The target is small ribosomal subunit protein uS8.

Target sequence: MITDPIANVVCQINNAIRVKQKEATFYSSKVIKSILQIFEDEGYIEGFVHKTSETGISVATVFFKYKDGVSAIRGIKRVSKPGYRVYCKAKNLPIVMNGMGTAIISTNQNVMGEKESRKLNLGGEVLLHIW

Starting minibinder sequence: QSERAKKRIFILLLFKDQLKDPASKARVQKLIEAVRNAEDGVPDEEHREMLREAHRLVDEAENQ

In silico complex, binder last:
């Protein structure tokens, strides 16, 4: 049972990079697709492919980026959870690893990184941190 | 750079395989040729723009 699909993706990514897999495939959603797009845009992954079947089930395959055997993803952590949601105001947006990482924010407009959220003066739910 | 170019081409081929419209496939094929023909590799930012275009084409196809 997948009660927290984002946590499941975070867990699968962590497991995959620990053993240095080239790719990982997992169930996706509109929110997960948006998160992966930010990962791609920020340079954490080499790319991803997203498919939605005729039945409406979405699957994503992520292609990891490694430099000299070291993953471009140094860490990834689920923040807001179904049992304990974490929100922030625009003025209190988190700074991950002294600016070396990215916080993913679910705003009332869309899912974005904290830099874009700050520029648009939007707060929201803090989904995860990546560094 | 050769291994990275191969990976980038492989990913773009996966996008192309998801498309059915010949014009959309041709647009992705042009991106593949650009990666293939870049002697010193495609800059990361330019490649990410290629990926966003490929994503856009697939998204549009799924909405039809």
């Amino acid at each position: 049972m997948i009660t927290d699909p984002i946590a499941n993706v975070v867990c699968q990514i962590n497991n995959a990079i620990r053993v240095k897999q080239k790719e990982a495939t997992f169930y996706s959603s509109k929110v997960i697709k948006s998160i992966l797009q930010i990962f791609e845009d920020e340079g954490y992954i080499e790319g991803f492919v997203h498919k939605t079947s005729e039945t409406g089930i979405s699957v994503a395959t992520v292609f990891f980026k490694y430099k000299d055997g070291v993953s471009a993803i140094r860490g990834i952590k689920r923040v807001s959870k179904p049992g304990y949601r974490v929100y922030c105001k625009a003025k209190n947006l988190p700074i991950v690893m002294n600016g070396m990482g990215t916080a993913i924010i679910s705003t009332n407009q869309n899912v974005m990184g904290e830099k874009e959220s700050r520029k648009l003066n939007l707060g929201g739910e803090v989904l995860l941190h990546i560094w | 750079q050769s291994e990275r170019a191969k990976k980038r081409i492989f990913i773009l081929l996966l996008f192309k395989d998801q498309l059915k419209d010949p014009a959309s496939k041709a647009r992705v094929q042009k991106l593949i040729e650009a990666v293939r023909n870049a002697e010193d590799g495609v800059p990361d930012e330019e490649h990410r723009e290629m990926l966003r275009e490929a994503h856009r084409l697939v998204d549009e196809a799924e909405n039809q």

All structures and binding outcomes here are a computational model's predictions, not measurements.

With Gln1Met and Phe15Leu, the binder likely ranks above the starting design, and this version becomes the baseline. Position 1 lies in a loop and has no lasting contact with the target in either form. On helix 1, Leu15 rests against the target's Val49 just as phenylalanine did, so a smaller hydrophobic side chain seems sufficient there. The contacts do not explain the gain.

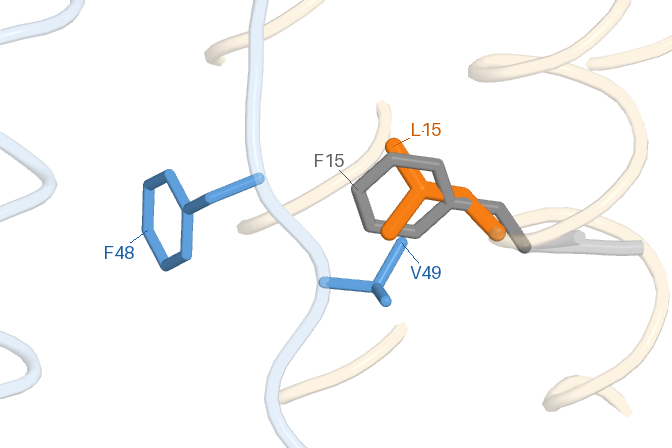
Phe15Leu beside the target's Phe48 and Val49, with the old side chain gray, the new one orange and target residues blue. Each close-up shows one of several predicted models, with close polar atoms joined by dashes; a bond that most other predictions lack is treated as absent in the text.

In the next design, Arg4His, Arg52Tyr and His55Val are predicted to render the binder far less sticky toward the target, so the baseline stays. In the baseline, Arg4 and Arg52 form salt bridges with the target's Glu46 and Asp41, while His55 hydrogen-bonds to its Glu40 and lies against its Phe48. The variant cannot be placed reliably on the target. Removing partners for these acidic residues all at once is a plausible cause.

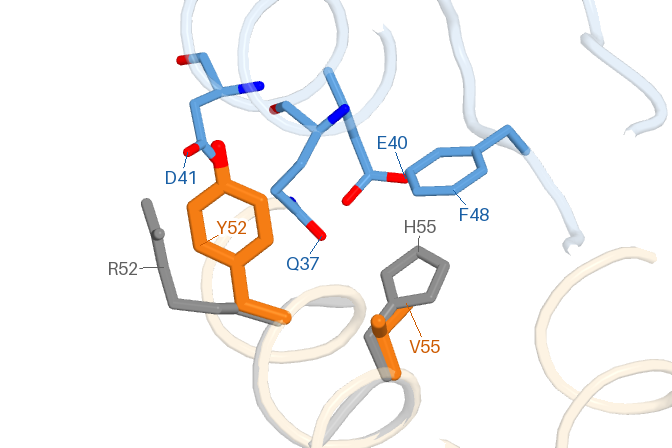
His55Val and Arg52Tyr laid onto the baseline's pose, with the target's Gln37, Glu40, Asp41 and Phe48.

If Phe10Lys and Glu62Met are introduced, the predicted verdict for binding is improvement, and both are carried forward. On helix 1, Lys10 keeps the old contact with the target's Phe63 and adds a salt bridge to its Glu23. Lysine suits such a spot because its hydrocarbon stem can lie against a ring while its charged tip reaches an acid. On helix 3, Glu62 only grazed the target, and Met62 has no steady contact. The binder's Gln18 also gains a hydrogen bond to the backbone of target His50. Lys10 is the likelier contributor, though it is not tested alone.

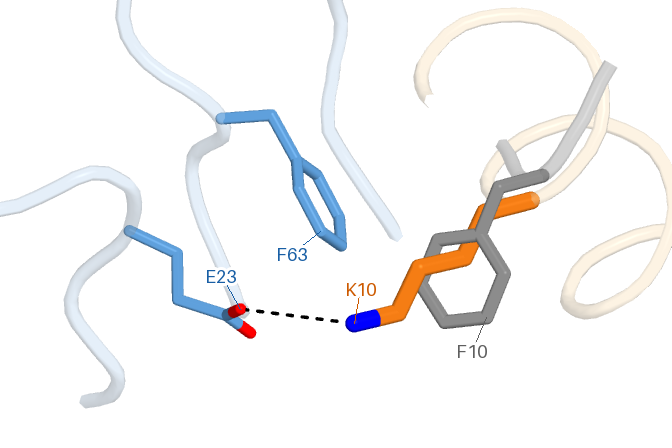
Phe10Lys with the target's Glu23 and Phe63.

When Leu14Lys and Asp44Gln are modeled, the complex is strongly destabilized, and neither is kept. Leu14, on helix 1, had covered the target's Val49 and Phe63, while Asp44, on helix 3, only brushed its Lys65. No dependable pose emerges for the variant. A positive charge may be unwelcome at position 14, but the two effects cannot be separated.

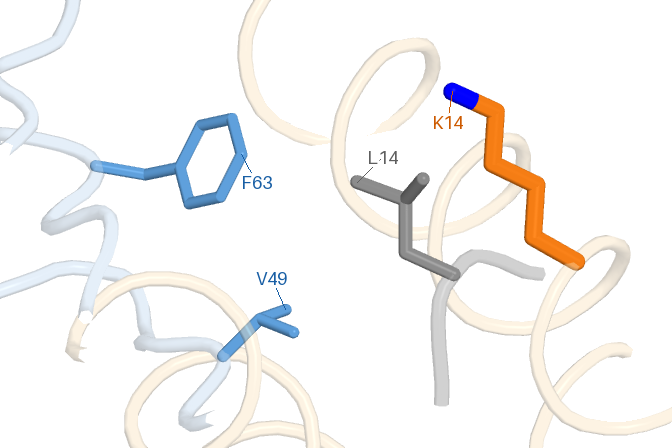
Leu14Lys laid onto the baseline's pose, with the target's Val49 and Phe63.

With Lys7Thr, Glu33Asp and His47Phe, the binder is predicted to rank above the baseline, and all three are adopted. On helix 1, Thr7 keeps lysine's contact with the target's Phe63 but gives up those with its Glu46 and the backbone of its Phe64. Position 33, on helix 2, stays out of the interface, and position 47, on helix 3, only skims target Glu46 before and after. New salt bridges appear elsewhere, from the binder's Glu3 to target Lys22 and from its Asp44 to target Lys65. The benefit may therefore be indirect, through a small shift in how the binder sits.

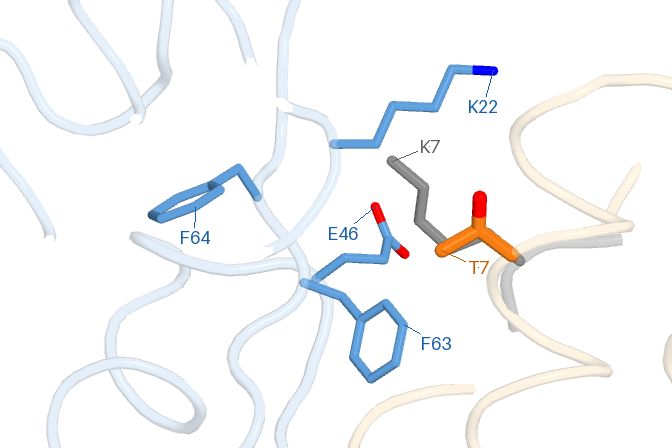
Lys7Thr with the target's Lys22, Glu46, Phe63 and Phe64.

Together, Gln18Asp and Leu51Arg are expected to make the binder much less sticky, and they are dropped. On helix 1, Asp18 trades the hydrogen bond to the backbone of target His50 for a salt bridge with target Lys51. On helix 3, the binder's Leu51 simply leaned on the target's Glu40, whereas arginine adds a salt bridge to it and hydrogen bonds to the target's Gln37 and Phe48 backbone. However, the binder's Arg4 and Ile11 stop packing against target Glu46. Polar groups must shed water to pair up, and the new bonds may not repay both that cost and the disturbed packing.

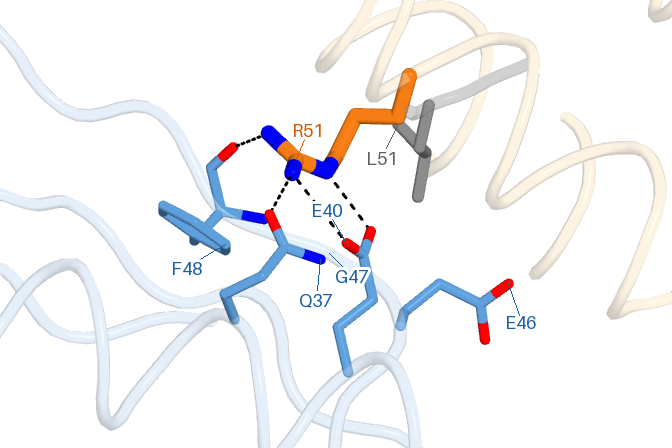
Leu51Arg with the target's Gln37, Glu40, Glu46, Gly47 and Phe48.

If His55Phe and Met62Ala are introduced on helix 3, the computed verdict is severe impairment, so the baseline stands. Phe55 lies against the target's Phe48 and Gln37, but its ring has no nitrogen to continue histidine's hydrogen bond to target Glu40. Helix 1 also loses some packing on target Glu46 and its bond to the backbone of target His50. Since Met62 hardly reached the target, position 55 is the stronger suspect.

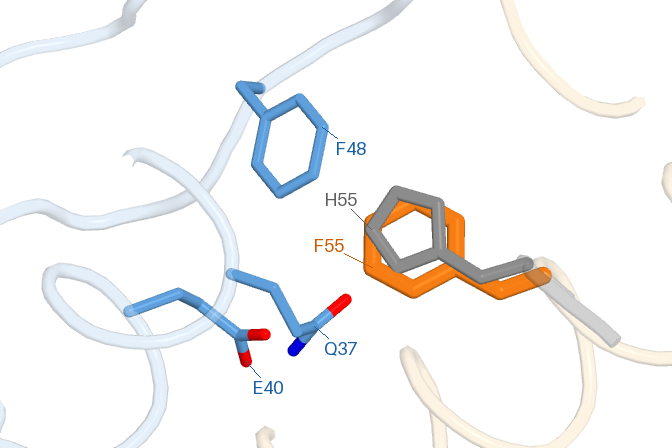
His55Phe with the target's Gln37, Glu40 and Phe48.

When Leu15Ile, Phe47Glu and Arg48Met are modeled, the complex is greatly destabilized, and the design is set aside. Ile15, branched closer to the backbone than leucine, now only grazes the target's Val49. On helix 3, Met48 preserves arginine's packing against target Asp41, while Glu47 loses the faint contact with target Glu46, perhaps because two acids repel. The salt bridges from the binder's Glu3 and Asp44 vanish too, as does its Ile11 contact with target Glu46. No single change can be blamed.

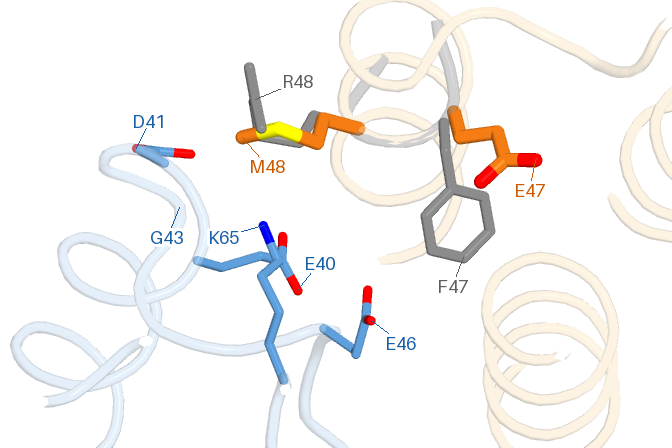
Arg48Met and Phe47Glu with the target's Glu40, Asp41, Glu46 and Lys65.

With Arg4Gln and Lys25Arg, the binder is expected to rank alongside the baseline, which is retained. On helix 1, Gln4 still lies against the target's Glu46, with a hydrogen bond replacing the salt bridge. It also removes a positive charge from beside target Lys65, so lost attraction and relieved repulsion may cancel. Position 25, on helix 2, makes no lasting contact either way.

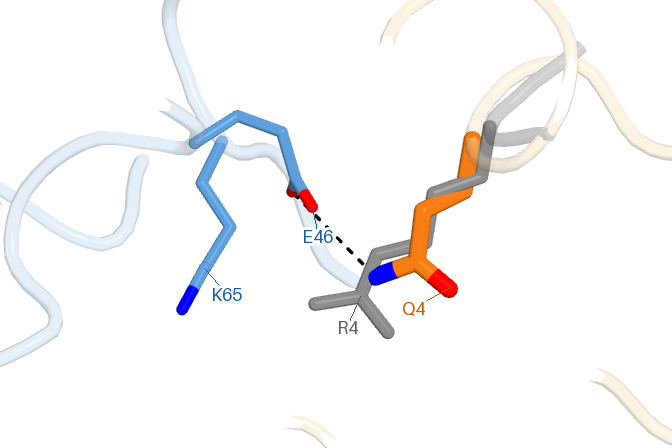
Arg4Gln with the target's Glu46 and Lys65.

In combination, Glu3Lys, Leu51Glu and Arg52Gln are predicted to leave the binder far less sticky, and none is kept. Reversing the charge at position 3 removes the salt bridge to the target's Lys22, and neutral Gln52 gives up the one to its Asp41. Glu51 finds a hydrogen bond to the backbone of target Phe48 but puts a negative charge beside target Glu40. Each change plausibly worsens the match of charges.

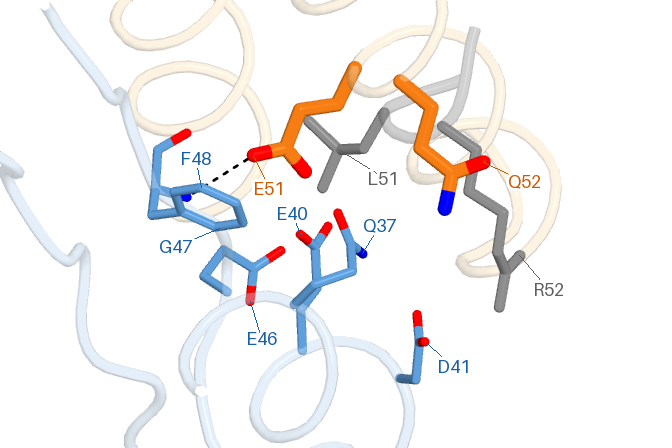
Leu51Glu and Arg52Gln with the target's Gln37, Glu40, Asp41 and Phe48.

If Arg4Tyr, Gln18Leu and Arg48Gln are introduced, the predicted verdict is impairment, and the baseline holds. Tyr4 scarcely reaches the target's Glu46, with which arginine formed a salt bridge. Leu18 still touches target Lys51, but its side chain cannot hydrogen-bond to the backbone of target His50. Gln48 exchanges packing on target Asp41 for hydrogen bonds to the backbone there and at neighboring Glu40, apparently without making up the difference.

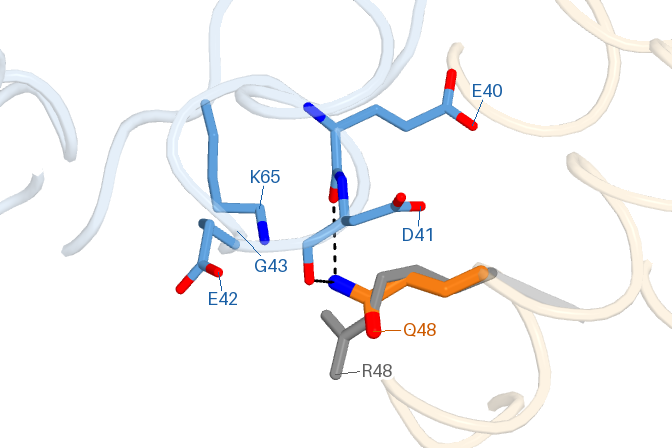
Arg48Gln with the target's Glu40, Asp41, Glu42, Gly43 and Lys65.

When Glu3Leu and Leu14Glu are modeled, the stability of the complex is about the same, and the baseline is kept. Leu3 loses the salt bridge to the target's Lys22. Glu14 leaves target Phe63 but stays against target Val49 and gains a salt bridge to target Lys51, which may offset the losses. That nearby lysine also suggests why position 14 could accept a negative charge more readily than the positive one tried earlier.

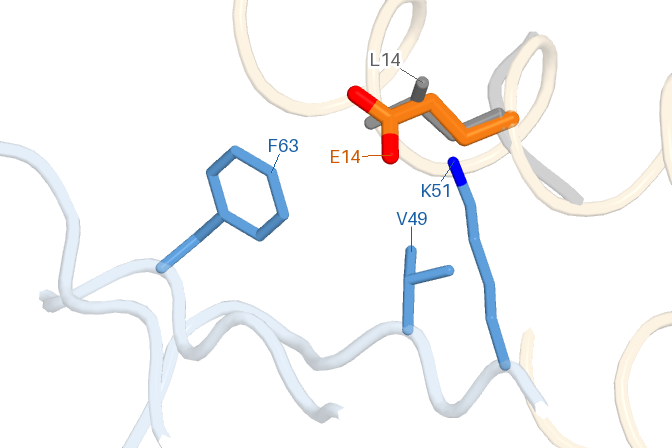
Leu14Glu with the target's Val49, Lys51 and Phe63.

With Phe47Glu, Arg48Ser and Arg52Asn, the binder is predicted to rank far below the baseline, and the changes are discarded. Both arginines had engaged the target's Asp41. Now Ser48 only brushes its Glu40, Asn52 hydrogen-bonds to its Gln37, and Glu47 has no steady partner. Helix 3 becomes considerably more negative, which probably suits this acidic surface poorly. As in the earlier design containing Glu47, the binder's Asp44 loses target Lys65 and its Ile11 loses target Glu46.

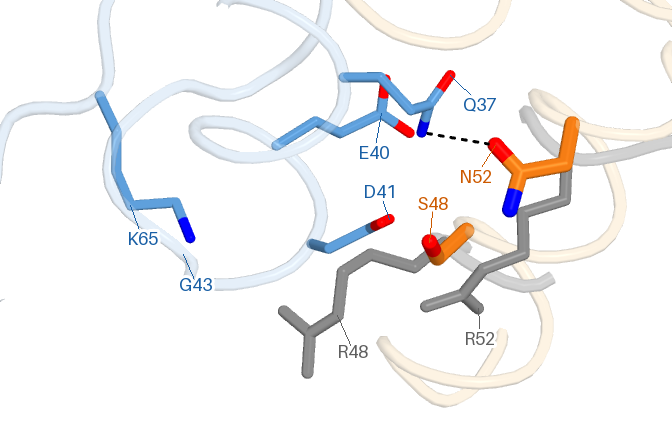
Arg48Ser and Arg52Asn with the target's Gln37, Glu40, Asp41 and Lys65.

In the model, Glu3Gln and His55Asn render the binder less sticky, so neither is adopted. Uncharged Gln3 keeps only a glancing contact with the target's Lys22 in place of a salt bridge. Asn55 holds neither the hydrogen bond to target Glu40 nor the packing against target Phe48. Polarity alone seems a poor substitute for histidine's reach and ring, although position 3 may share the blame.

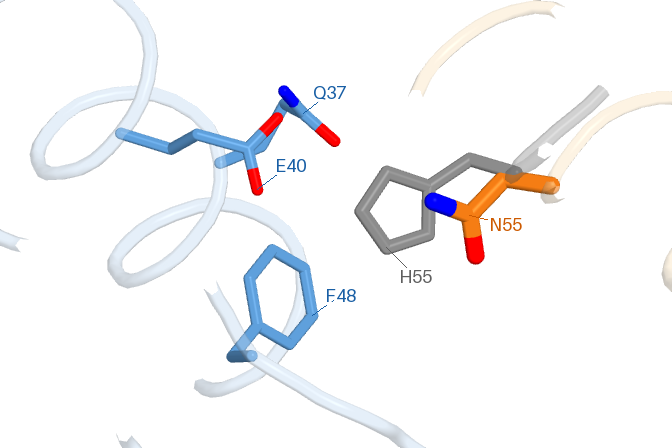
His55Asn with the target's Gln37, Glu40 and Phe48.

If Arg52Val and His55Thr are introduced, the expected verdict is a large impairment, leaving the baseline in place. Val52 loses the link to the target's Asp41, and Thr55 merely skims its Gln37 instead of engaging its Glu40 and Phe48. These short side chains probably cannot span the gap. Both also branch next to the backbone, which tends to be unfavorable in a helix.

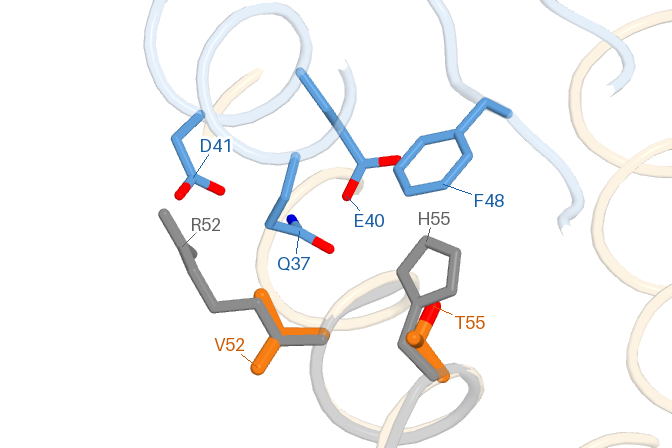
His55Thr and Arg52Val with the target's Gln37, Glu40, Asp41 and Phe48.

When Arg48Leu and Leu51Met are modeled, the complex is about as stable as before, and the baseline is unchanged. Leu48 keeps the packing against the target's Asp41, adds contact with its Glu40, and no longer holds a like charge near its Lys65. Met51 rests on target Glu40 as leucine did. Position 48 thus seems not to need a charge, which makes the loss of that charge a weaker explanation for earlier setbacks.

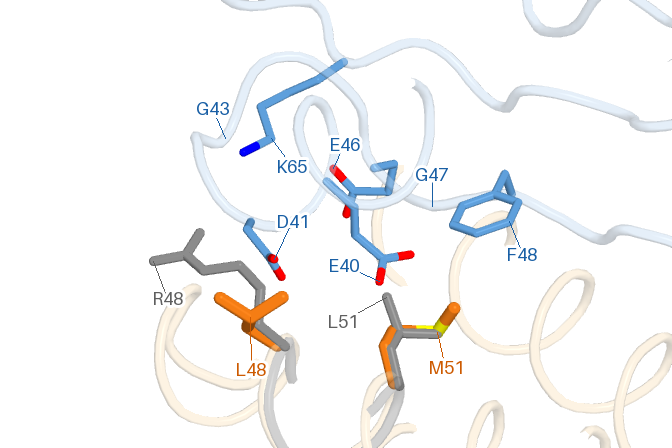
Arg48Leu and Leu51Met with the target's Glu40, Asp41, Phe48 and Lys65.

With Arg4Gln and Lys10His, the binder is predicted to rank level with the baseline and does not replace it. Gln4 and His10 maintain packing against the target's Glu46 and Phe63, respectively, while the salt bridges to its Glu46 and Glu23 disappear. This tempers the earlier reading of Phe10Lys: the bridge to target Glu23 appears dispensable, at least in this pairing.

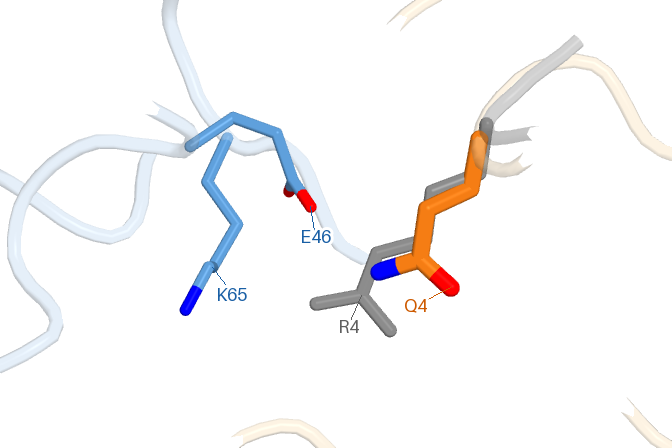
Arg4Gln beside the target's Glu46 and Lys65.

On helix 1, Ile11Met and Gln18Met are predicted to make the binder less sticky, and they are not retained. Met11 keeps isoleucine's contacts with the target's Glu46, Gly47 and Phe63 and also reaches its Val49. Met18 stays against target Lys51 but loses the hydrogen bond to the backbone of target His50. On helix 3, Leu51 and His55 both let go of target Glu40, with His55 bonding to the target's backbone instead. Either the longer side chain at 11 or the missing bond at 18 could be shifting the binder.

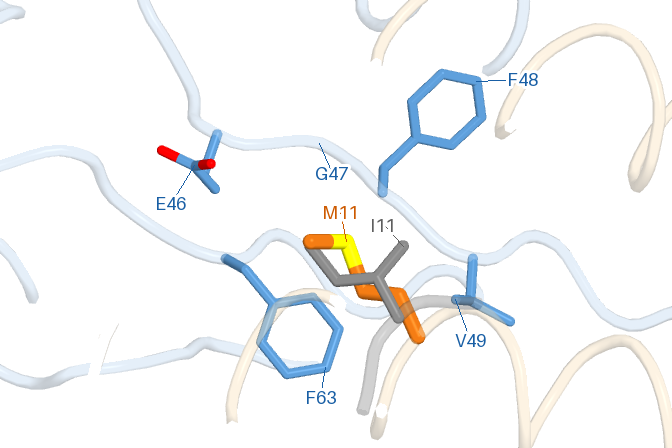
Ile11Met with the target's Glu46, Gly47, Phe48, Val49 and Phe63.

If Leu13Glu and Leu31Lys are introduced, the computed verdict is essentially no change, and the baseline remains. Neither position 13 on helix 1 nor position 31 on helix 2 has a lasting target contact before or after, which probably explains why such different chemistry matters so little.

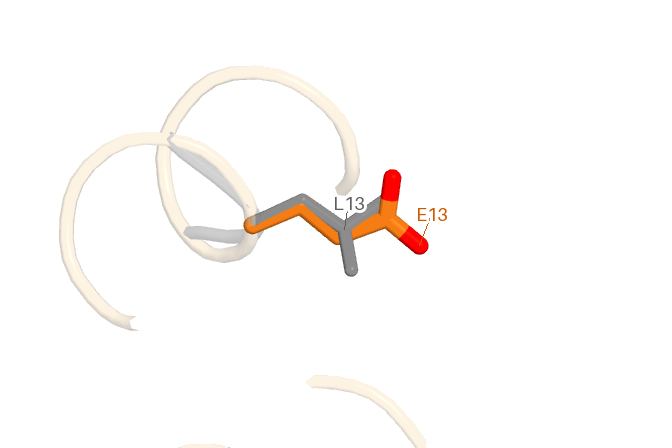
Leu13Glu, with no target residue near enough to be drawn.

The best design overall carries Gln1Met, Lys7Thr, Phe10Lys, Phe15Leu, Glu33Asp, His47Phe and Glu62Met. It is predicted to bind far better than the starting design, and its interface is modeled with confidence.

Final sequence: MSERAKTRIKILLLLKDQLKDPASKARVQKLIDAVRNAEDGVPDEEFREMLREAHRLVDEAMNQ

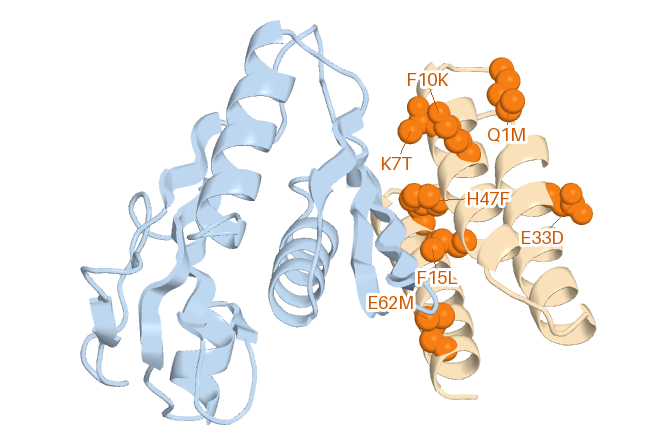
The whole final complex, with the target pale blue, the binder pale orange and side chains that differ from the start as orange spheres.

The predictions favor a binder that covers the target's hydrophobic strand residues with helix 1 and meets its acidic helix with helix 3. Because the changes come in groups, each positional preference is an inference. On helix 1, the favored arrangement puts Thr7, Ile11, Leu14 and Leu15 over the target's Val49 and Phe63 region, with Gln18 hydrogen-bonding to the backbone of target His50. Around them, the binder's Glu3 pairs with target Lys22, its Arg4 and Arg8 with target Glu46, and its Lys10 with target Glu23. There is some latitude here, since designs with leucine at 3, glutamine at 4, histidine at 10 or glutamate at 14 hold level.

On helix 3, the predictions most consistently favor Arg52, long and positive enough to pair with target Asp41, and His55, whose ring both packs on target Phe48 and hydrogen-bonds to target Glu40. Every design replacing either fares worse. Position 51 appears to prefer leucine or methionine, and position 48 accepts arginine or leucine. The binder's Asp44 and Asp59 flank this stretch with salt bridges to the target's Lys65 and Lys33.

The predictions argue against either charge at binder position 51, lysine at 14, glutamate at 47, and replacements of Gln18 that forfeit its bond to the target's backbone. They also disfavor pulling the binder's Ile11 away from target Glu46, a loss that accompanies large setbacks even when new hydrogen bonds form elsewhere.